Researcher: The surface our nanobody covers is a patch of β-strands and bordering loops on a surface antigen domain-containing protein from Tianweitania.

The target's sequence is MSKADDVSVTTASIAGGQPADTQMISDQSTIRNAVSQADLSTLDQTGMAWTNDETGSRGAISSISEYADSGATCRKFVVSRESYNGVSLYDGDACLVNGRDWKMRAFKSM

The starting nanobody is DVQLVESGGGLVQPGGSLRLSCAASESNFNIYVVAWYRQGPGEQRELVAVIIGPEHPNYADSVKGRFTISRDNAKNMVYLLMSNLRPEDTAVYYCNRADTNPWGQGTQVTVSS

Co-folded model of the target and the binder:
């Protein structure tokens, strides 16, 4: 009883707004959590590091500023990401939804 | 509007080294994020190194272990030390802070025997 392991050739190279893989989703969650937990009253000019042991990615977050948008608390920030795909720099925007959950609203390459 | 000015490029043989400099045109050095990009002939501009604050460098895989980005706040300077240069490192190199600044003229690095 031998089972063919049919890990077939992926066909997912088509542009459709999802070239991001599961590693990008995991990294964005890591970054969002770091941004949401930052204590802006103590954050200085050095910024803060982030790492994701699940993906091996790392980087730093800076320029976190908090603002209100349509009744939601939001934070915008700049983040670097060093991953298996290289290094990238992003503008990010995360907002508090339902009074408890932070969601990444924007995450755009710079 | 702070302008960043690149310098230090030149012609170097494979295996050689160069240090590029990035200087702000104004004494108020508010830039927290500085990145080096490069663009070869007919290529898209690519990010090669970034520093956020004094301690958080990140590098593209193609340059990791060979390039070092650093900041000297007293001199208002950011540097890119390039070692073990290869012909494929030939490009115009630009420094910029995030997407809020216009691109400078860049500095040409040519690696050729």
């Amino acid at each position: 009883m031998s089972k063919a392991d049919d890990v077939s050739v992926t066909t997912a190279s088509i542009a459709g707004g999802q070239p991001a893989d599961t590693q990008m989703i995991s990294d964005q969650s890591t970054i969002r959590n770091a941004v949401s937990q930052a204590d802006l009253s103590t954050l200085d000019q050095t910024g803060m590091a982030w790492t994701n042991d699940e993906t091996g990615s790392r980087g730093a977050i800076s320029s976190i500023s908090e603002y209100a948008d349509s009744g939601a608390t939001c934070r915008k920030f700049v983040v670097s990401r060093e991953s298996y795909n290289g290094v990238s720099l992003y503008d990010g925007d995360a907002c508090l939804v339902n009074g408890r959950d932070w969601k990444m609203r924007a995450f755009k390459s710079m | 509007d702070v302008q960043l000015v690149e310098s230090g490029g030149g012609l170097v043989q494979p295996g050689g080294s160069l240090r590029l400099s990035c200087a702000a045109s104004e004494s108020n050095f508010n830039i927290y994020v500085v990145a080096w990009y490069r663009q070869g002939p007919g290529e898209q501009r690519e990010l090669v190194a970034v520093i956020i604050g004094p301690e958080h460098p990140n590098y593209a895989d193609s340059v990791k272990g060979r390039f070092t980005i650093s900041r000297d706040n007293a001199k208002n300077m950011v540097y890119l030390l390039m070692s073990n240069l290869r012909p494929e490192d030939t490009a115009v190199y630009y420094c910029n802070r995030a997407d809020t600044n216009p691109w400078g003229q860049g500095t040409q690095v040519t690696v050729s025997s």

How do they meet?

Modeller: Every structure and binding change here reflects a prediction model's view of the interface, not a measurement. Numbering runs sequentially along each chain, without an antibody scheme. The binder's CDR2 lies across the strands, flanked by CDR1 and CDR3, while framework Leu47 rests on target Val87 and Ser88, and framework Lys64 forms a salt bridge with target Glu82. This design is the initial reference, and each variant is built on and compared with the best so far.

Researcher: How would you rate Y59Q with D99F?

Modeller: Harmful to predicted binding. In the reference, CDR2's Tyr59 only grazes target Glu82 and Val87, and CDR3's Asp99 grazes Met110. The variant cannot be placed reliably, and such faint contacts don't explain the loss.

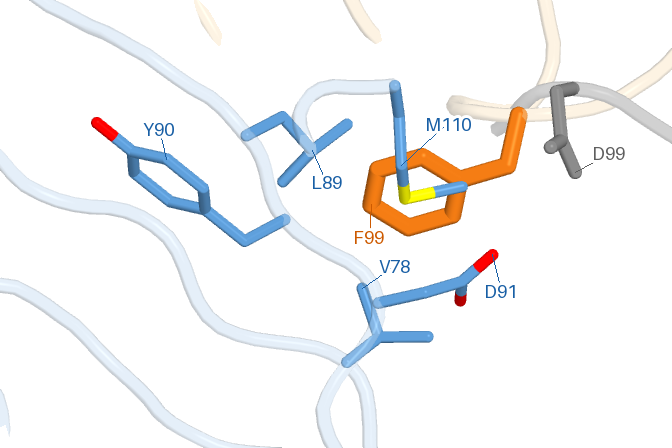
D99F overlaid on the earlier pose near target Leu89, Asp91 and Met110, with the old side chain gray, the new one orange and target residues blue. Only one of the repeated predictions is pictured each time, with dashes for its possible hydrogen bonds; the text goes by what most predictions agree on, which may be fewer bonds.

Researcher: Does V33F with Y59E weaken or strengthen binding?

Modeller: It is predicted to weaken it. CDR1's Val33 sits against target Leu89, a hydrophobic pairing that phenylalanine may crowd. Glutamate at 59 would also bring negative charge near target Glu82. With the variant's pose uncertain, both explanations are conjecture.

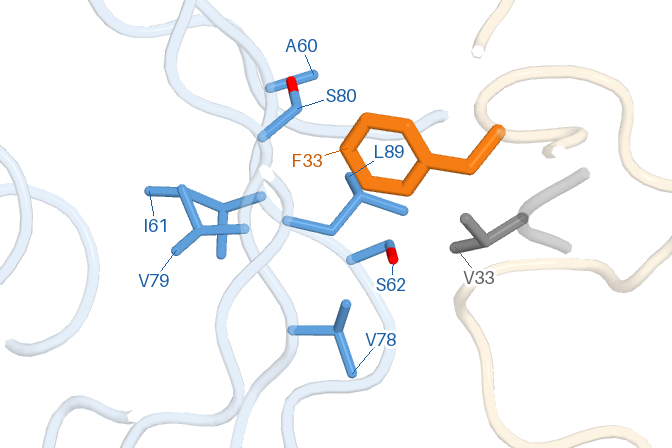
V33F beside target Ala60, Val78, Ser80 and Leu89.

Researcher: Does A98R with D99P improve binding?

Modeller: Yes, in the prediction, and this becomes the reference. In CDR3, Ala98 touched only target Met110. Arg98 lies along Val78, Leu89 and Met110 and forms a salt bridge with Asp91, so its greasy stem and charged tip both find partners. Binder Val33 also gains Val78. Pro99 makes no persistent contact but may stiffen the loop, so the credit cannot be divided.

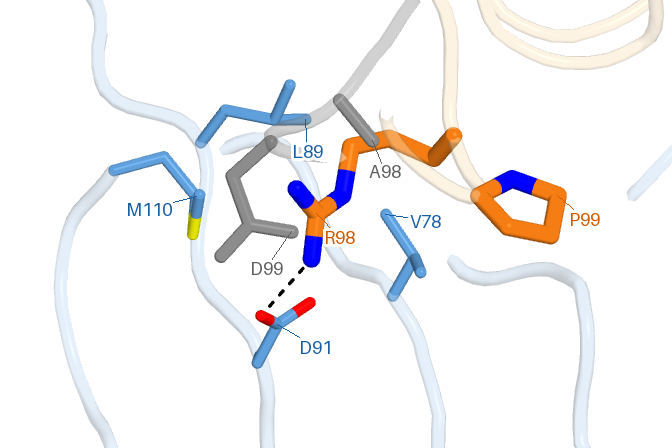
A98R and D99P with target Val78, Leu89, Asp91 and Met110.

Researcher: Would V33D with N58Y disrupt binding?

Modeller: Yes, severely, according to the model, which finds no dependable pose. Aspartate would put a charge where Val33 meets the target's nonpolar Val78 and Leu89. In CDR2, Asn58 hydrogen-bonds to target Ser80 and Glu82, and a long aromatic side chain is unlikely to reproduce that geometry.

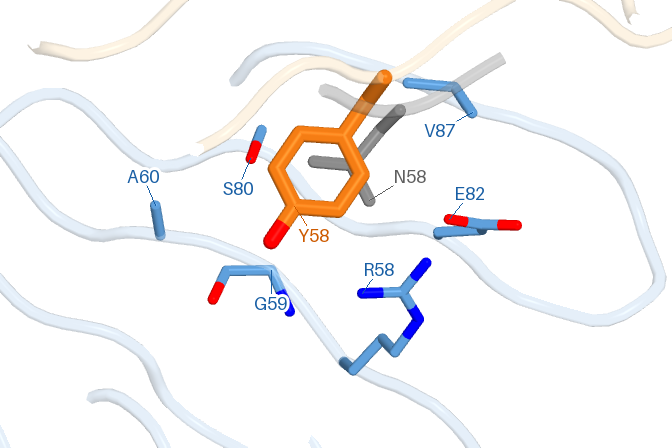
N58Y near target Ser80, Glu82 and Val87.

Researcher: Is the variant with Y59I and R98G going to bind worse?

Modeller: Yes, it is expected to bind far worse, and its placement is unresolved. Glycine discards the side chain that covered target Val78, Leu89 and Met110 and paired with Asp91, and it may loosen CDR3. That is a plausible cause, although Ile59 also replaces the tyrosine skimming target Glu82 and Val87.

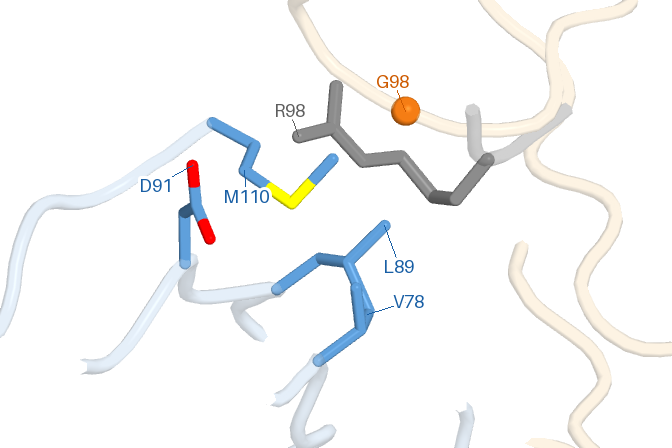
R98G opposite target Val78, Leu89, Asp91 and Met110.

Researcher: Is G53P with Y59H a stronger binder than the reference, or a weaker one?

Modeller: A weaker one, as modelled, with no trustworthy pose. CDR2's Gly53 just brushes target Thr46, and Tyr59 is similarly peripheral, so the contacts say little. Proline cannot adopt many backbone angles open to glycine and might distort the loop.

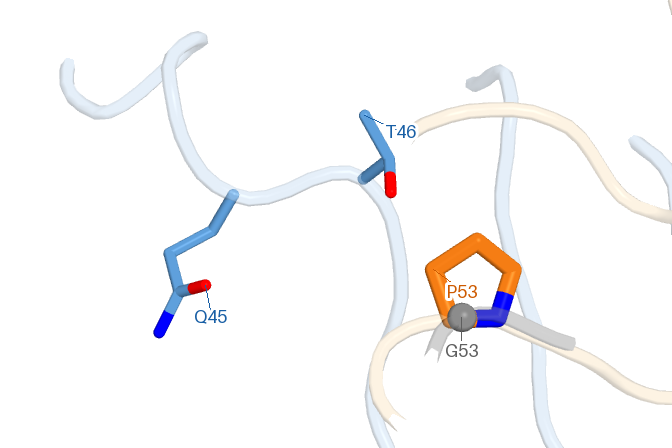
G53P near target Gln45 and Thr46.

Researcher: What is your rating of Y32H with V50L?

Modeller: Very harmful, the model suggests. In the reference, CDR1's Tyr32 leans on target Gln45 and Thr46 and hydrogen-bonds to the backbone of Asp44, while CDR2's Val50 meets Leu89. Histidine has less reach, and leucine may overfill the space beside Leu89. No clear pose emerges to tell these possibilities apart.

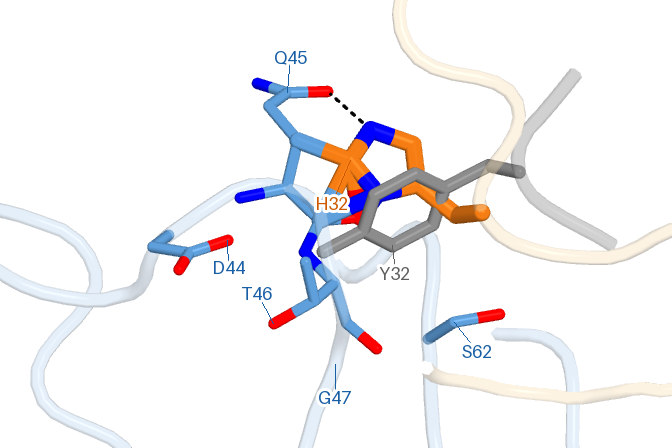
Y32H beside target Asp44, Gln45 and Thr46.

Researcher: Do P54D and N58D strengthen binding or weaken it?

Modeller: They sharply weaken predicted binding and leave the pose undetermined. CDR2 loses the Pro54 ring that rested on target Thr46. Asp58 keeps asparagine's size but loses its hydrogen-bond donor and would face the target's negative Glu82, so repulsion may contribute.

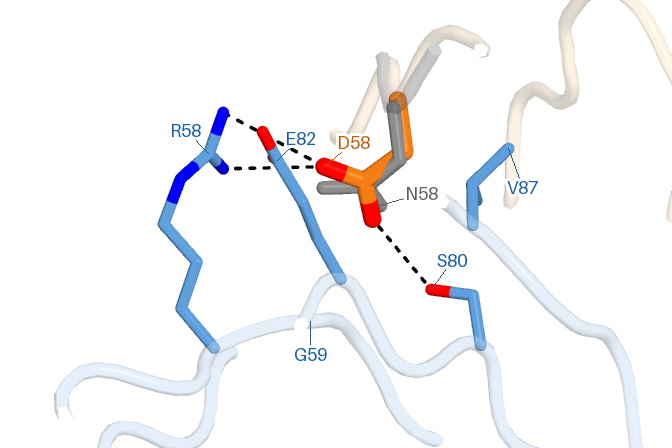
N58D facing target Ser80 and Glu82.

Researcher: Is binding improved by Y32K with R98Y?

Modeller: Yes, the prediction improves, and both mutations enter the reference. Lys32 gives up tyrosine's hold on target Asp44, Gln45 and Thr46 and merely brushes Ser62 and Ser63. Tyr98 keeps Met110 but loses Val78, Leu89 and the Asp91 salt bridge. Those losses hardly explain a gain. However, CDR2's His56 regains a hydrogen bond it had in the starting design, to the backbone of target Thr46, and now touches Gly47, so CDR2 may be seated better.

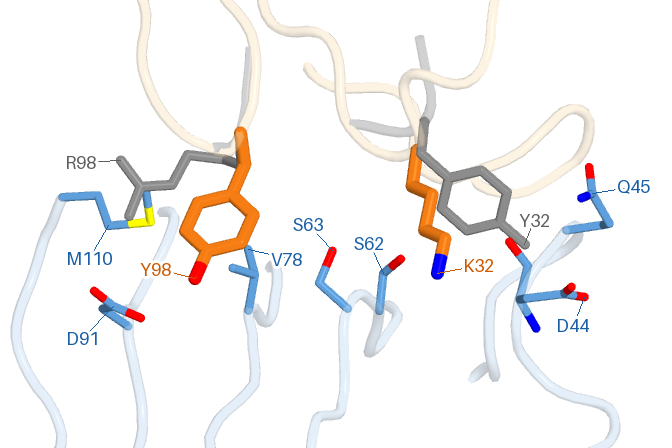
R98Y and Y32K with target Asp44, Ser62, Ser63, Asp91 and Met110.

Researcher: Would H56N with N58F be disruptive?

Modeller: Yes, computed binding falls steeply, and the binder has no convincing placement. Besides its bond to target Thr46, the His56 ring lies over Gly47, Ala49 and Ala60, a flat patch that asparagine would probably cover less well. Phenylalanine's side chain cannot make Asn58's hydrogen bonds to Ser80 and Glu82.

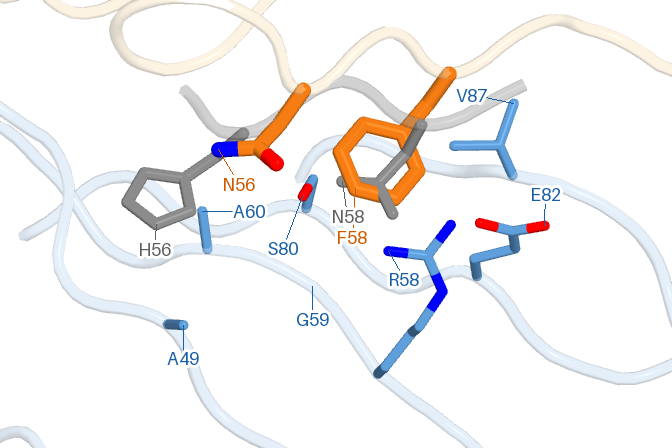
N58F and H56N over target Ala49, Ala60, Ser80 and Glu82.

Researcher: Will the variant with K32E and Y59Q bind worse?

Modeller: Yes, much worse in the model. Glu32 loses lysine's light touch on target Ser62 and Ser63, perhaps repelled by nearby Asp44. In the current reference, the backbone of Tyr59 hydrogen-bonds to target Glu82, whereas Gln59 only skims Glu82 and Val87. Tyrosine may help hold that backbone in position.

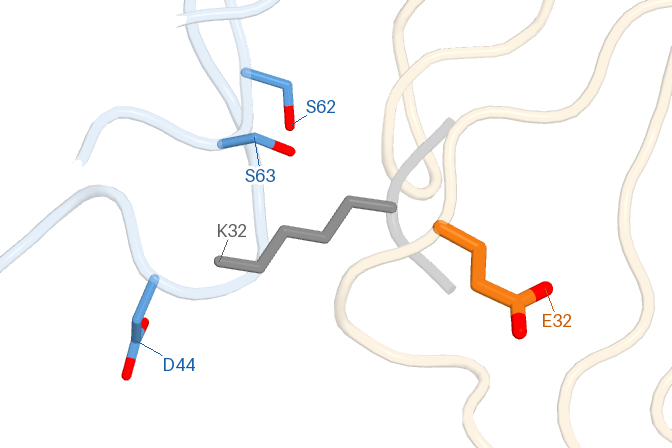
K32E near target Asp44, Ser62 and Ser63.

Researcher: Which describes P54N with N58F, a stronger binder or a weaker one?

Modeller: A far weaker one, by prediction. Asn54 only grazes target Gln45 and Thr46, where proline sat against Thr46. Phe58 spreads over Gly59, Ala60, Ser80, Glu82 and Val87, but Asn58's hydrogen bonds disappear, along with binder Tyr59's backbone bond to Glu82. Broader contact apparently fails to make up for what the pair removes.

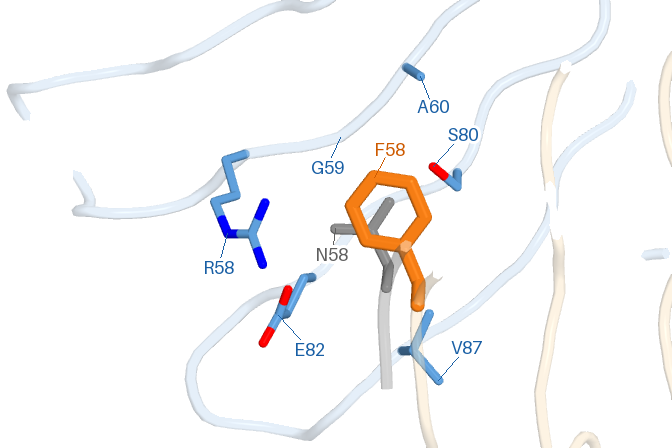
N58F against target Gly59, Ala60, Ser80, Glu82 and Val87.

Researcher: How do you rate I52Y with Y98N?

Modeller: As highly damaging to modelled binding. CDR2's Ile52 nestles against target Ala60 and Ser62, where tyrosine may be too bulky. Asn98 would offer Met110 much less nonpolar surface than the aromatic ring does. The pose is too uncertain to confirm either effect.

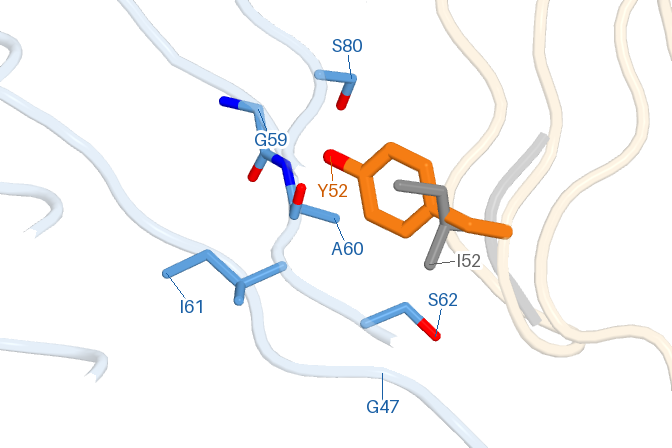
I52Y overlaid on the earlier pose near target Ala60, Ser62 and Ser80.

Researcher: Does P54V with Y59R weaken or strengthen the interaction?

Modeller: It is expected to weaken it greatly. Val54 does not maintain proline's contact with target Thr46, and the backbone bond from position 59 switches from target Glu82 to Arg58. Binder Val50 loses Leu89, and His56 loses Thr46 and Gly47. Such widespread changes suggest that CDR2 has shifted on the sheet.

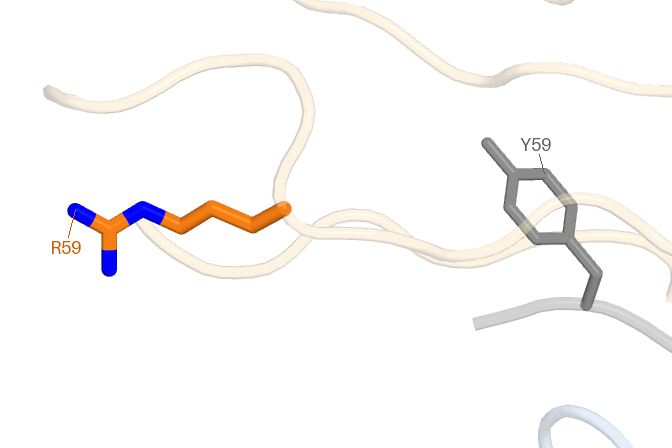
Y59R with the old binder overlaid on the new pose, where no target residue is close enough to be drawn.

Researcher: Do A35K and I52Y improve binding?

Modeller: No, they make predicted binding far worse, without a credible pose. Ala35, at the end of CDR1, lightly touches target Leu89, so lysine would bring a long, charged side chain toward a hydrophobic spot. Tyr52 may again crowd target Ala60 and Ser62.

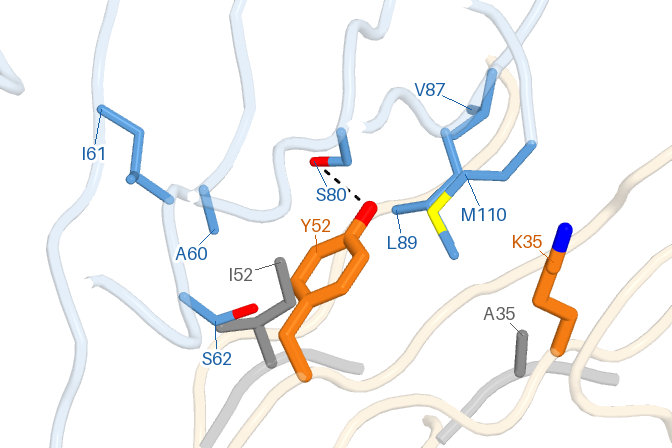
I52Y and A35K near target Ala60, Ser62 and Leu89.

Researcher: Would binding be disrupted by I52H with N58Y?

Modeller: Yes, heavily, in the calculation, and the pose is again indeterminate. Histidine puts a polar ring where isoleucine met target Ala60 and Ser62, and tyrosine replaces the compact amide bonded to Ser80 and Glu82. Both positions seem to dislike rings, though neither is changed alone.

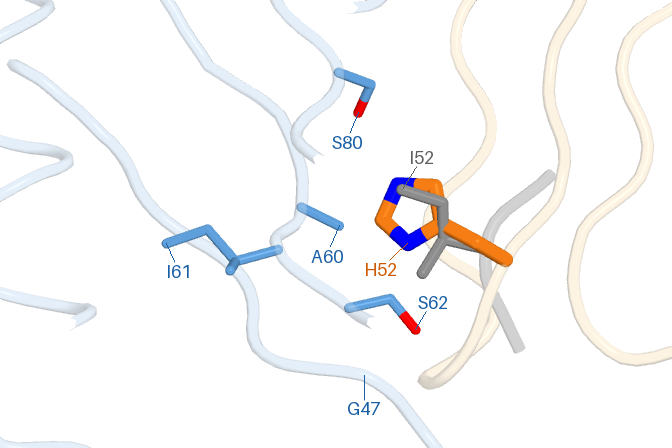
I52H overlaid on the earlier pose near target Ala60, Ser62 and Ser80.

Researcher: Is the variant with K32P and P57T going to bind worse?

Modeller: No, it is predicted to bind better and becomes the reference. Pro32 brushes target Ser62 and Ser63 just as lysine did. In CDR2, Pro57 only grazed target Arg58 and Glu82, while Thr57 forms a backbone hydrogen bond with Arg58. Replacing proline frees a backbone NH and relaxes the chain, which may allow that bond, though Pro32 could also help by shaping CDR1.

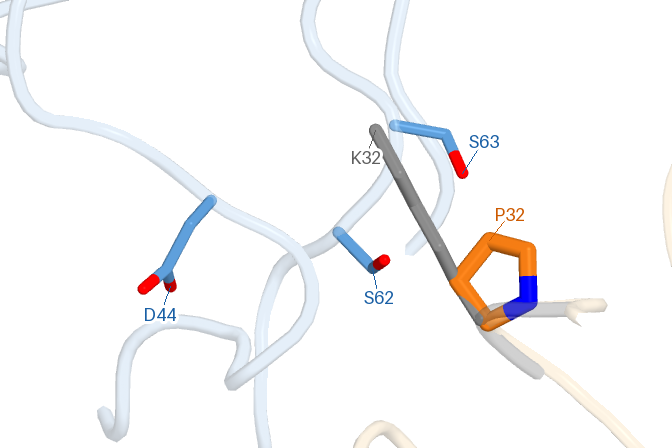
K32P beside target Asp44, Ser62 and Ser63.

Researcher: Which design is best overall?

Modeller: That one, with a confidently modelled interface and far better predicted binding than the start. It carries Y32P, P57T, A98Y and D99P.

Its sequence is DVQLVESGGGLVQPGGSLRLSCAASESNFNIPVVAWYRQGPGEQRELVAVIIGPEHTNYADSVKGRFTISRDNAKNMVYLLMSNLRPEDTAVYYCNRYPTNPWGQGTQVTVSS

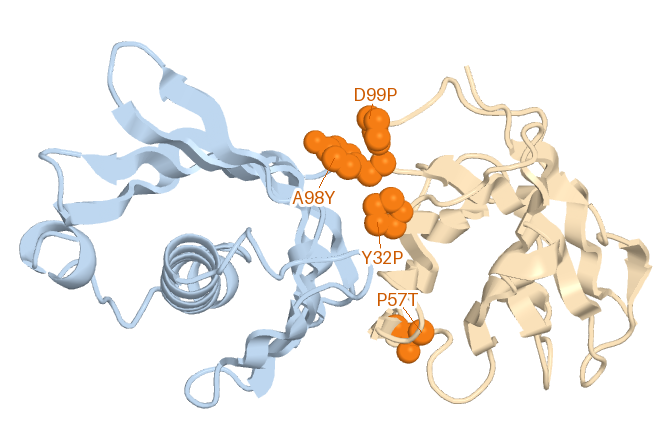
The final complex, with the target pale blue, the binder pale orange and side chains that differ from the start as orange spheres.

Researcher: What does this target want from a binder?

Modeller: The mutations come in pairs, so individual preferences are inferences. The predictions favor an interface carried by CDR2, with Ile52 on target Ala60, Pro54 on Thr46, and His56 covering Gly47, Ala49 and Ala60 while bonding to the Thr46 backbone. They favor Asn58's small, neutral amide for target Ser80 and Glu82, supported by backbone bonds from Thr57 to Arg58 and Tyr59 to Glu82, and by Lys64's salt bridge to Glu82.

Around target Leu89, they favor the aliphatic side chains of binder Val33, Leu47 and Val50. Position 98 seems to suit a large side chain that can lie against target Met110, either arginine or tyrosine, with tyrosine also reaching Ser63 and Val78 in the final design. Position 32 can do without its aromatic ring.

The predictions argue against rings at binder positions 52 and 58, extra bulk or charge facing target Leu89, acidic residues at 32 or 58, and glycine or asparagine at 98. They also favor leaving Pro54 and Tyr59 alone, since every variant replacing either is predicted to bind worse.